# Mutating a helical minibinder against a bacterial bAvd-like protein

The binder covers a largely helical surface of its target, a bacterial bAvd-like domain-containing protein. Nonpolar side chains run along this surface, with arginines, glutamates and asparagines among and around them. Every structure and outcome here reflects how a prediction model sees the interface, and none comes from a laboratory measurement.

Target sequence (possibly one domain of the protein): MSTNTTNPQAAIHHKCRELILLLNVNLNHFPRHEKYGLCQEIRQAVYDVLAGIVECQKRYHNKTSLSKLDVRHEQLRTFVNLAFELGYFEFEHHKRARSAAESLRRYTAVSVLINELGAMIGGWIRSLRASPQAE

Starting binder, 73 residues: MTREEARKLARKLNRAADSFGAGPRTKDPEDIDEAIEELKQVKKTLEKYDVGSESIDRRIDSLIEMLEEYAKQ

A model of the two together, with the target as the first chain:
């Protein structure tokens, strides 16, 4: 099987898609009163991150687009952290009762993906600071 | 595991994440080393409470590797 580790732009896109899939699984279990509240905000934020990645990949001069992507990523991280603080990752699923341990497991799986994206975005921004053509 | 213990670990994971950006989140090498140690402690604590998984451990290791690479730049 061929490796994909040498294509950073494909890696960031793939990571974001992976995050979207996992977030949607968890968001389906959040309280119904958040359907058009925090759940909608999180879905919008992560889709904005995906769209931002595409924009950064397509623009000839992408310094401004990368700065916007960084902000969208931070907004996503903020909303997901709020969901954890509000207890929304603590739900019953597959006969597993509500517990702080399950809540933390679910949040941690999401959070590490968000943080991997953050590292990729940060690395992308740092690479542009070494390039005189970046904006 | 209590909710407060879970919140403390989540905050530790988030503090380590602040070391990744290049803009306002850019950190000096000492902060990067501290982030690496915090991530190692997160792994240890997750294992202690039987909350971790192979997938979570692999992803935390990936974050540590990214930070180690940043420290070389």
């Amino acid at each position: 099987m061929s490796t994909n580790t040498t294509n950073p732009q494909a890696a960031i896109h793939h990571k974001c898609r992976e995050l979207i899939l996992l977030l949607n699984v968890n968001l389906n279990h959040f309280p119904r009163h958040e359907k058009y509240g925090l759940c909608q905000e999180i879905r919008q934020a992560v889709y904005d991150v995906l769209a931002g990645i595409v924009e950064c990949q397509k623009r000839y001069h992408n310094k401004t687009s990368l700065s916007k992507l960084d902000v969208r990523h931070e907004q996503l991280r903020t909303f997901v952290n709020l969901a954890f603080e509000l207890g929304y990752f603590e739900f019953e699923h597959h006969k597993r009762a509500r517990s702080a341990a399950e809540s933390l497991r679910r949040y941690t799986a999401v959070s590490v993906l968000i943080n991997e994206l953050g590292a990729m975005i940060g690395g992308w921004i740092r690479s542009l600071r070494a390039s005189p053509q970046a904006e | 595991m209590t909710r407060e213990e879970a919140r403390k670990l989540a905050r530790k994971l988030n503090r380590a994440a602040d070391s990744f950006g290049a803009g306002p989140r850019t950190k000096d090498p000492e902060d990067i080393d501290e982030a690496i140690e915090e991530l190692k402690q997160v792994k240890k604590t997750l294992e202690k409470y039987d909350v971790g998984s192979e997938s979570i451990d692999r992803r935390i290791d990936s974050l540590i590797e990214m930070l180690e690479e940043y420290a070389k730049q």

At the start, the binder's first helix runs from the target's Phe84, Leu104 and Tyr107 toward Asn115 and Ala119, making salt bridges with target Glu90 and Arg77. A binder loop holds target Arg105 through backbone hydrogen bonds, and the third helix lies against target Val112 and Glu116. All mutations are in the binder, and each trial is built on and compared with the working design, the best one so far.

## Trial 1: A6L and A10V

If A6L and A10V are introduced, binding is predicted to improve. Both sit in the first helix. Ala6 touches only the target's Leu104, whereas leucine also reaches Phe84 and Ala100. Val10 keeps alanine's contacts with target Phe84 and Tyr107. Fuller coverage of this nonpolar patch plausibly outweighs the hydrogen bonds lost between binder Asn14 and target Arg77. Both mutations enter the working design.

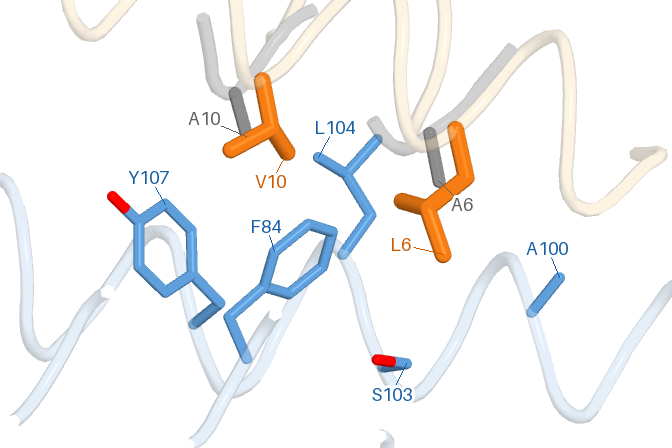
A6L and A10V near target Phe84, Ala100, Leu104 and Tyr107, with old side chains gray, new ones orange and target residues blue. Only one of the repeated predictions is pictured each time, with dashes for its possible hydrogen bonds; some don't hold up in repeat predictions, and the text doesn't count them.

## Trial 2: V10Y and Y70R

V10Y with Y70R makes predicted binding weaker. Tyr10 keeps valine's contacts, adds target Asn81 and Glu85, and hydrogen bonds to that glutamate. In the third helix, Arg70 gives up tyrosine's packing and hydrogen bond with target Arg126 and puts a like charge beside it. That exchange may cancel the gain, though the two effects cannot be separated.

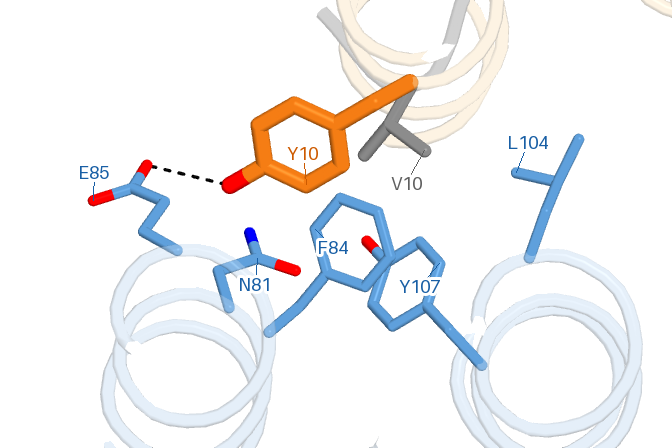
V10Y beside target Asn81, Phe84, Glu85 and Tyr107.

## Trial 3: V10Y, P24T and S62I

Carrying V10Y, P24T and S62I, the binder forms a weaker predicted interaction than the working design. Tyr10 again bonds to target Glu85. Thr24, replacing a proline that only grazes target Arg129, makes a backbone hydrogen bond with Arg126. In the third helix, however, isoleucine cannot reproduce serine's hydrogen bond to target Glu116, and binder Tyr70 loses its bond to Arg126. These polar losses may explain the decline.

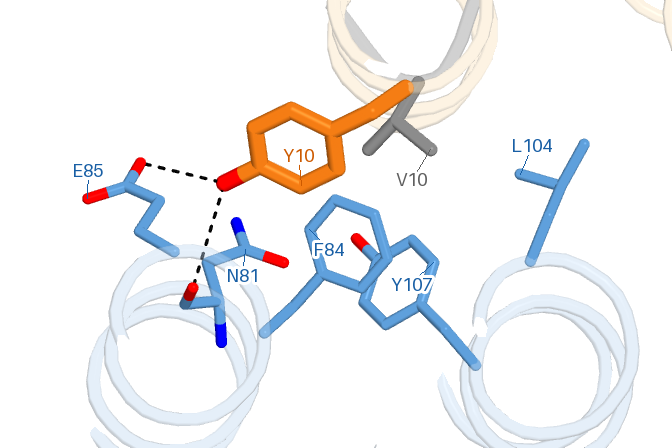
V10Y with target Asn81, Phe84, Glu85 and Leu104.

## Trial 4: P29L and Y70R

If P29L and Y70R are introduced, modelled binding weakens sharply. Position 29, in the second helix, makes no lasting target contact with either side chain. Arg70 still packs against target Arg126 but trades a hydrogen bond for a like charge. The contacts hardly account for so large a drop, and removing the proline might affect the binder's own shape.

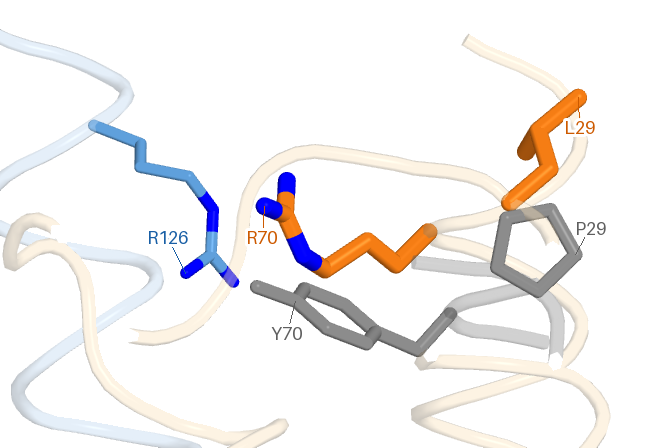
Y70R and P29L, with target Arg126.

## Trial 5: L13M, G23A and Y70F

L13M, G23A and Y70F together make computed binding weaker. In the first helix, Met13 only brushes target Ser111, as leucine does, and position 23 stays marginal. Phe70 lacks tyrosine's hydroxyl, so it loses the hydrogen bond to target Arg126 along with most of the packing. This may contribute, as may the bond lost between binder Asn14 and target Tyr107.

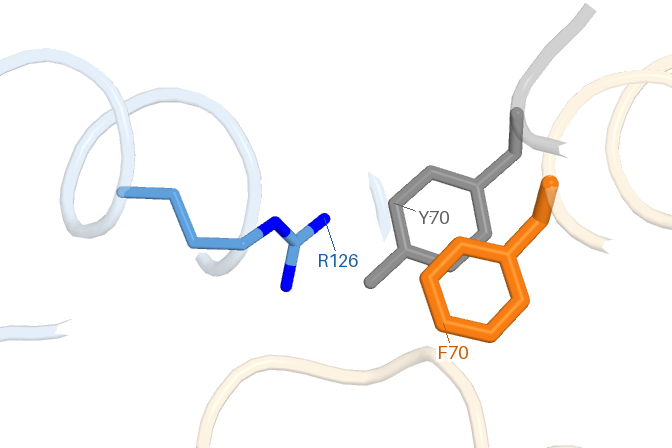
Y70F next to target Arg126.

## Trial 6: V10Y and A17L

Carrying V10Y and A17L, the binder is expected to hold the target more strongly than the working design. Tyr10 spreads over target Asn81, Phe84, Glu85 and Tyr107, its ring supplying packing and its hydroxyl a bond to Glu85. Further along the first helix, leucine rests against target Asn115, which alanine hardly reaches. The same tyrosine appears in two unsuccessful trials, so its companions evidently matter. Both mutations are carried forward.

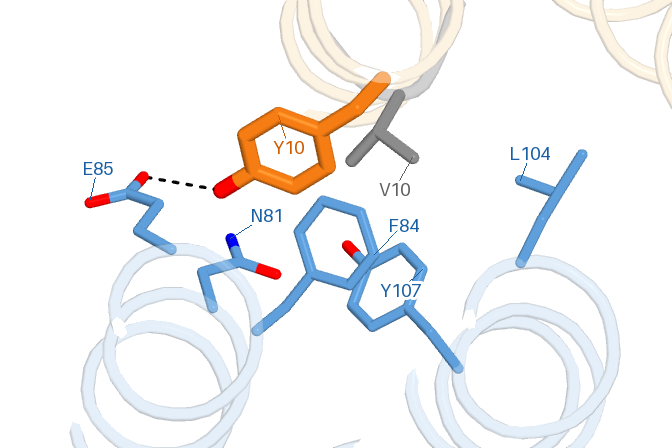
V10Y among target Asn81, Phe84, Glu85, Leu104 and Tyr107.

## Trial 7: Y10S, G21N and I56K

If Y10S, G21N and I56K are introduced, predicted binding falls steeply. Of tyrosine's target partners, Ser10 retains only Phe84. In the third helix, lysine abandons isoleucine's packing against target Thr108 and Ala109. Asn21 gains a hydrogen bond to target Asn115, but this apparently cannot offset the packing lost in both helices.

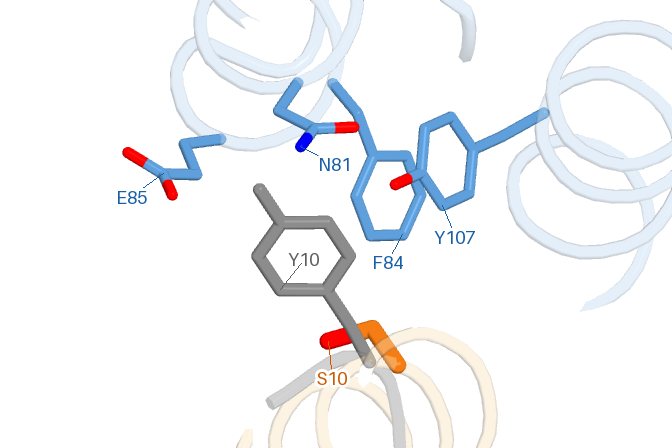
Y10S facing target Asn81, Phe84, Glu85 and Tyr107.

## Trial 8: P24T, S53N and Y70R

P24T, S53N and Y70R make predicted binding stronger. Where proline has no stable contact, Thr24 packs against target Ala119 and forms a backbone hydrogen bond with Arg126. Asn53, in a loop, just grazes target Arg105. Arg70 packs against target Arg126 despite their like charges, replacing a tyrosine that by now scarcely touches it.

The binder also shifts on the target. Its Leu13 settles against target Tyr107 and Thr108, and its Arg25 forms a salt bridge with target Asp70. Since P24T and Y70R each appear in earlier losses, the gain may depend on this combination and placement. All three mutations join the working design.

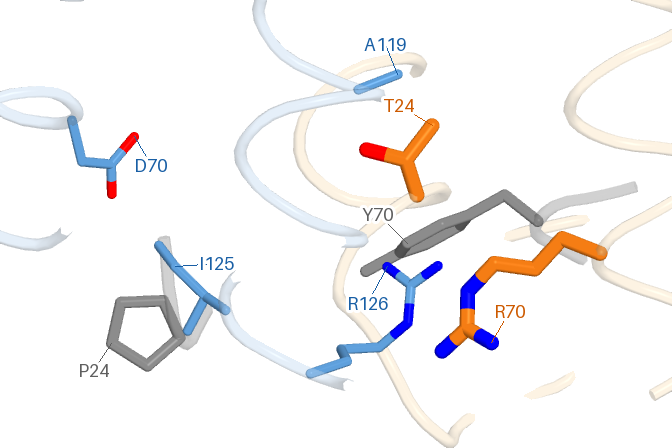
Y70R and P24T near target Asp70, Ala119, Ile125 and Arg126.

## Trial 9: L17Y and F20H

Carrying L17Y and F20H, the binder has a weaker modelled interaction than the working design. Tyr17 keeps the contact with target Asn115 and adds a hydrogen bond to Ser111. One turn along, the smaller, more polar His20 loses phenylalanine's packing against target Asn115 and Ala119. That loss, together with binder Thr24 leaving Ala119, may outweigh the new bond.

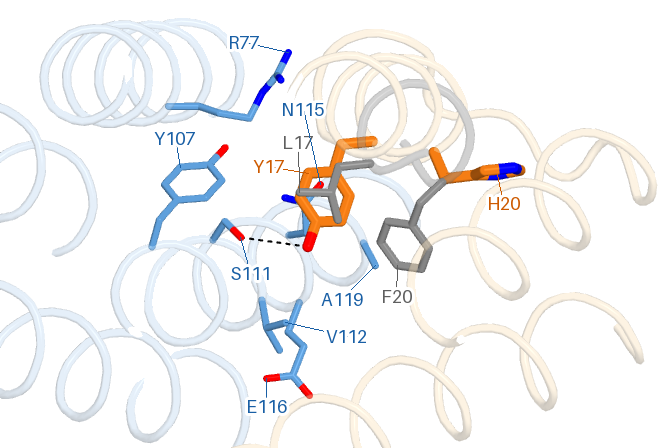
L17Y and F20H with target Ser111, Asn115 and Ala119.

## Trial 10: L6F and R25H

If L6F and R25H are introduced, binding is expected to weaken. Phe6 meets the same target residues as leucine, so the ring finds no new partner. At the far end of the first helix, His25 loses arginine's salt bridge with target Asp70 and its hydrogen bond to the Gly118 backbone. Histidine is shorter and mostly uncharged, making it the likelier cause.

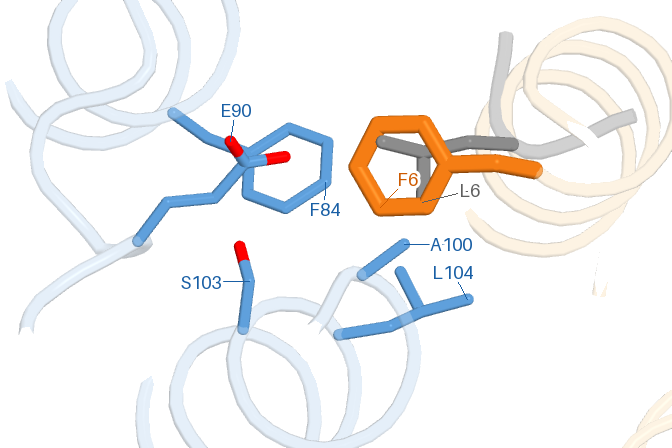
L6F beside target Phe84, Ala100 and Leu104.

## Trial 11: M1W and L6F

M1W with L6F makes computed binding weaker. At the binder's N-terminus, methionine lies against target Ala100 and Ala101, while tryptophan only skims Ala97. Phe6 now covers those alanines but leaves target Phe84 and Leu104. Two bulky rings may fit this end of the interface less well than the flexible side chains they replace.

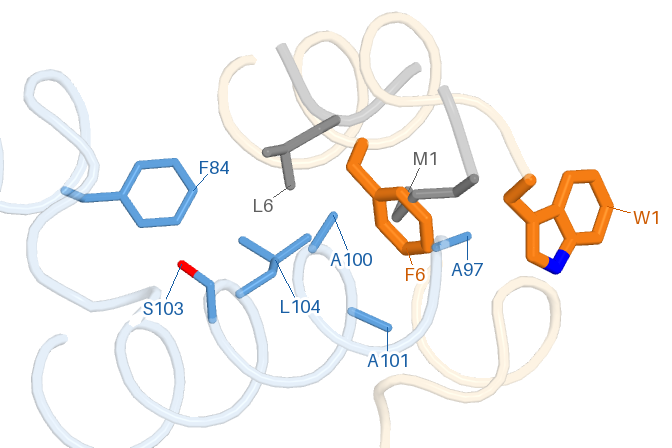
L6F and M1W near target Phe84, Ala97, Ala100, Ala101 and Leu104.

## Trial 12: L17H and N53Q

Carrying L17H and N53Q, the binder forms a much weaker predicted interaction than the working design. Locally both add contacts: His17 keeps target Asn115 and hydrogen bonds to Arg77, and Gln53 packs against target Arg105. But the binder moves, its Arg25 losing target Asp70 and Gly118 and its Thr24 leaving target Ala119. The new contacts seem to come at the expense of more useful ones.

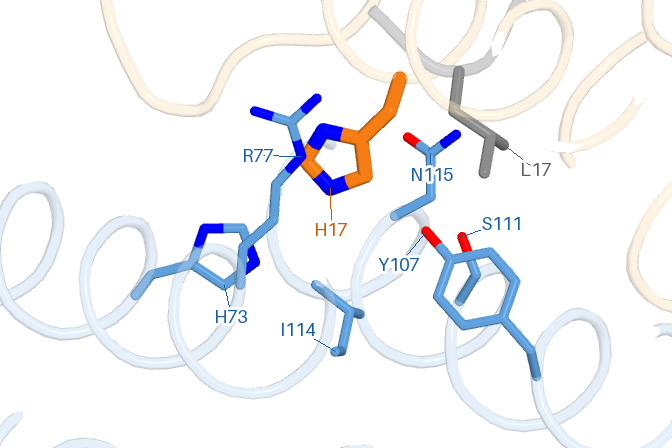
L17H among target Arg77, Tyr107, Ser111 and Asn115.

## Trial 13: R3P, L17I and F20I

If R3P, L17I and F20I are introduced, modelled binding weakens greatly. Pro3 removes the salt bridge with target Glu90. Ile17 keeps target Asn115 and adds Ser111, but Ile20 loses phenylalanine's hold on Asn115 and Ala119. Proline and beta-branched residues also suit helices less well, so the first helix may suffer in both stability and contact.

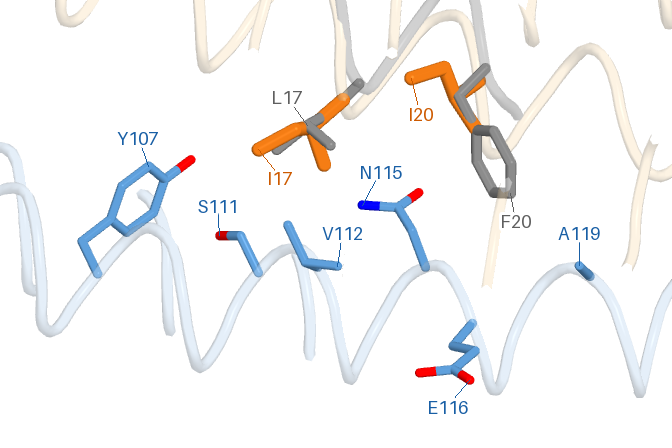
L17I and F20I with target Ser111, Asn115 and Ala119.

## Trial 14: L6Q and L17F

L6Q with L17F makes predicted binding about the same. Gln6 preserves leucine's packing against target Phe84, Ala100 and Leu104 and adds a hydrogen bond to the Ala100 backbone. Phe17 extends beyond target Asn115 to Tyr107, Ser111 and Val112, while binder Leu13 loses target Thr108. Both may be tolerated, or one may offset the other. The working design keeps its leucines.

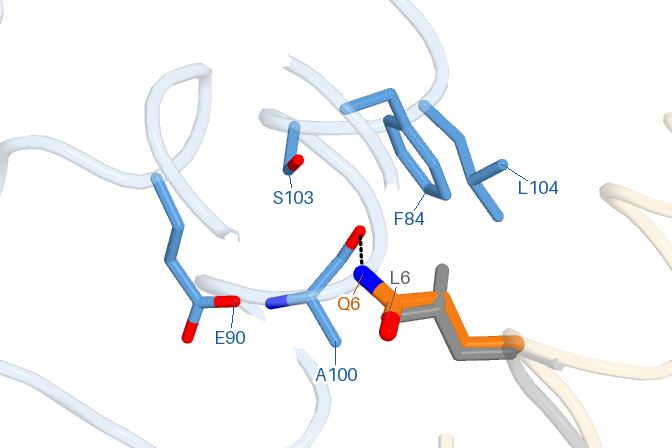
L6Q beside target Phe84, Ala100 and Leu104.

## Trial 15: L17T, I56Y and R70Y

Carrying L17T, I56Y and R70Y, the binder is predicted to interact far more weakly than the working design. The replaced residues pack against the target's Asn115 (Leu17), Arg105 and Thr108 (Ile56), and Arg126 (Arg70). The mutant cannot be placed reliably on the target, so its contacts offer no explanation and no single mutation can be blamed.

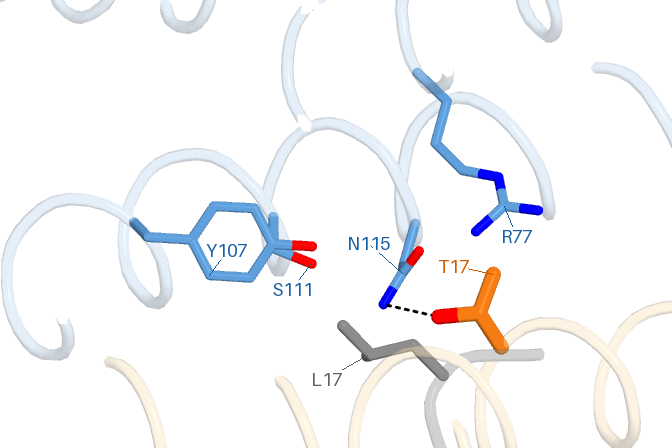
L17T, with target Arg77, Tyr107, Ser111 and Asn115.

## Trial 16: L6A, D18N and P29I

If L6A, D18N and P29I are introduced, computed binding drops sharply. Ala6 keeps target Ala100 but no longer reaches Phe84 or Leu104. In the same helix, neutral Asn18 hydrogen bonds to target Arg77 in place of aspartate's salt bridge. Ile29, like proline, stays clear of the target. Lost packing and lost charge pairing may both contribute.

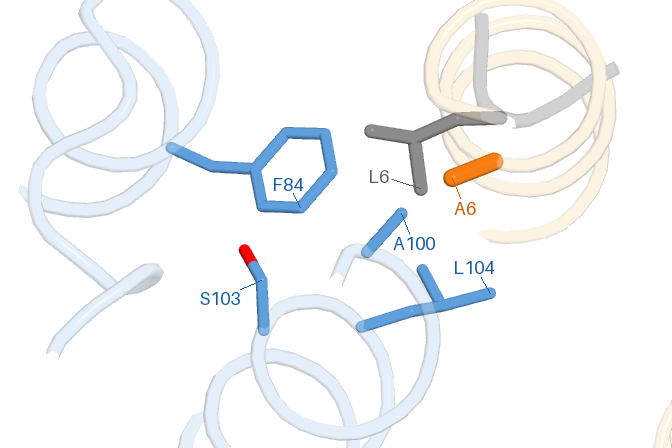
L6A facing target Phe84, Ala100 and Leu104.

## Trial 17: L6A and L63Q

L6A with L63Q makes predicted binding much weaker. Ala6 again touches only target Ala100. In the third helix, polar Gln63 gives up leucine's packing against target Val112 and Glu116. The binder shifts, and its Phe20 and Thr24 both leave target Ala119. Thinning the packing in two helices probably unsettles the wider interface.

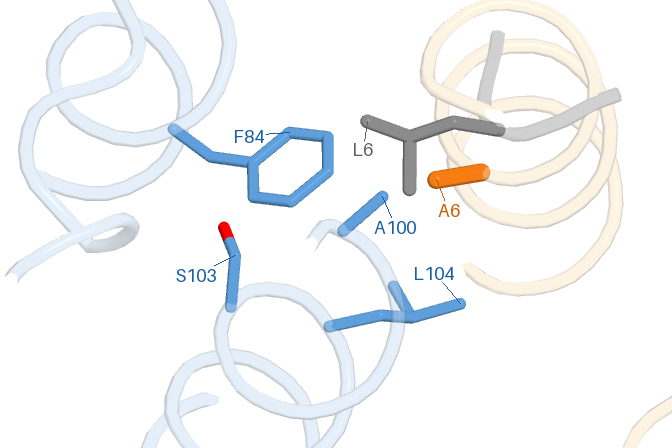
L6A with target Phe84, Ala100, Ser103 and Leu104.

## Trial 18: L13K and R25E

Carrying L13K and R25E, the binder has a far weaker modelled interaction than the working design. Lys13 swaps packing against target Tyr107 and Thr108 for hydrogen bonds to Tyr107 and Ser111. Glu25 leaves target Asp70 and Gly118 and pairs with Arg126 instead, and the binder moves. Burying a lysine and losing the Asp70 pairing may cost more than the new bonds return.

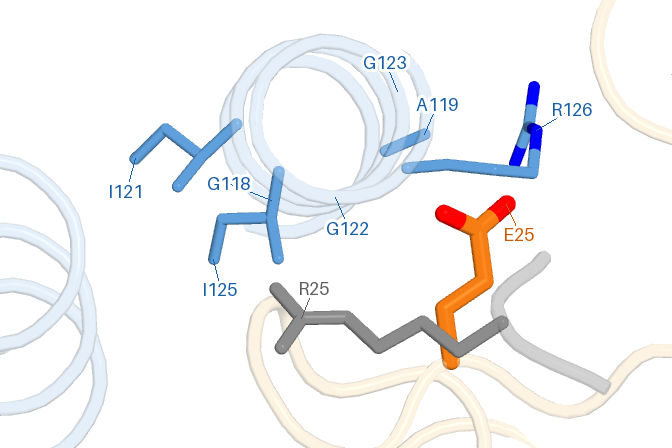
R25E near target Gly118, Ala119, Gly122 and Arg126.

## Trial 19: R25I and M66Y

If R25I and M66Y are introduced, binding is predicted to weaken. Isoleucine cannot form arginine's bonds with target Asp70 and Gly118. In the third helix, Tyr66 trades methionine's packing against target Glu116 for hydrogen bonds to Arg126 and the Ala119 backbone, while binder Ser62 loses its bond to Glu116. As with histidine and glutamate, losing Arg25 is a plausible cause.

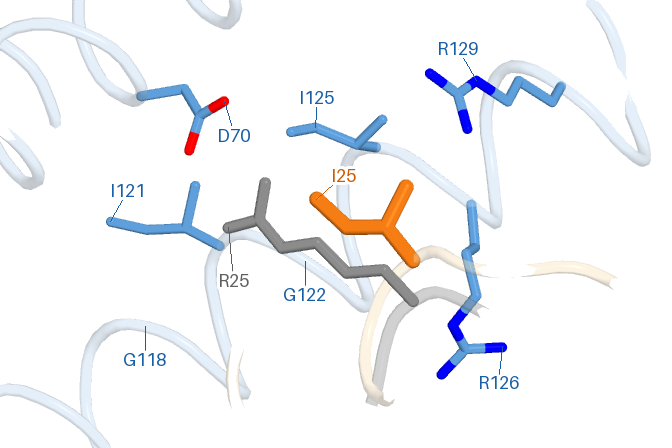
R25I with target Asp70, Gly118, Gly122 and Arg126.

## The resulting design

The best design overall comes from trial 8 and differs from the start by A6L, A10Y, A17L, P24T, S53N and Y70R. Its interface is modelled with confidence, and its predicted binding is far stronger than that of the starting binder.

Final sequence: MTREELRKLYRKLNRALDSFGAGTRTKDPEDIDEAIEELKQVKKTLEKYDVGNESIDRRIDSLIEMLEERAKQ

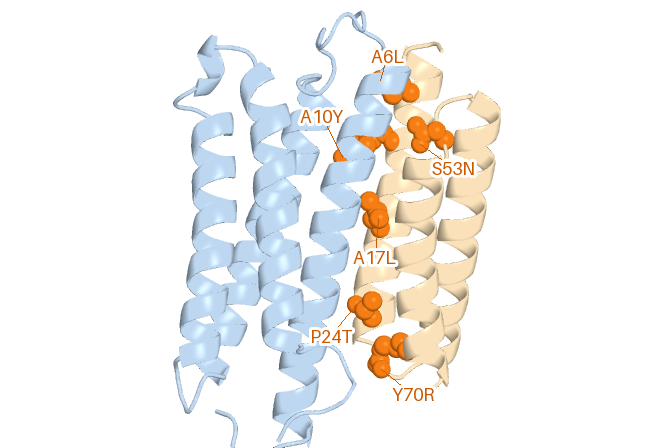
The whole final complex, with the target pale blue, the binder pale orange and side chains that differ from the start as orange spheres.

## What the predictions favor on this target

Every trial combines mutations, so these preferences are inferences. The predictions favor a first helix that fills the patch around target Phe84, Ala100, Leu104 and Tyr107. Binder position 6 appears to need a medium-length side chain: leucine suits it and glutamine may be tolerated, while designs with alanine or phenylalanine fare worse. Tyrosine at position 10 offers both packing and a bond to target Glu85, although its success depends on its companions.

Further along the binder, the favored residues are nonpolar: Leu13 against target Tyr107 and Thr108, Leu17 (or possibly phenylalanine) against Asn115, and Phe20 against Asn115 and Ala119. In the third helix, binder Ile56 and Leu63 cover target Thr108 and Val112.

Around this packing, the predictions favor keeping binder Arg3, Asp18 and Arg25 paired with target Glu90, Arg77 and Asp70, respectively, and binder Ser62 bonded to target Glu116. Binder Thr24 and Arg70 meet target Arg126 in the best design, but each also appears in unsuccessful combinations.

The changes to avoid are shrinking the main packing residues, putting charged or polar groups at binder positions 13, 20, 56 and 63, and giving up established salt bridges for a new local contact.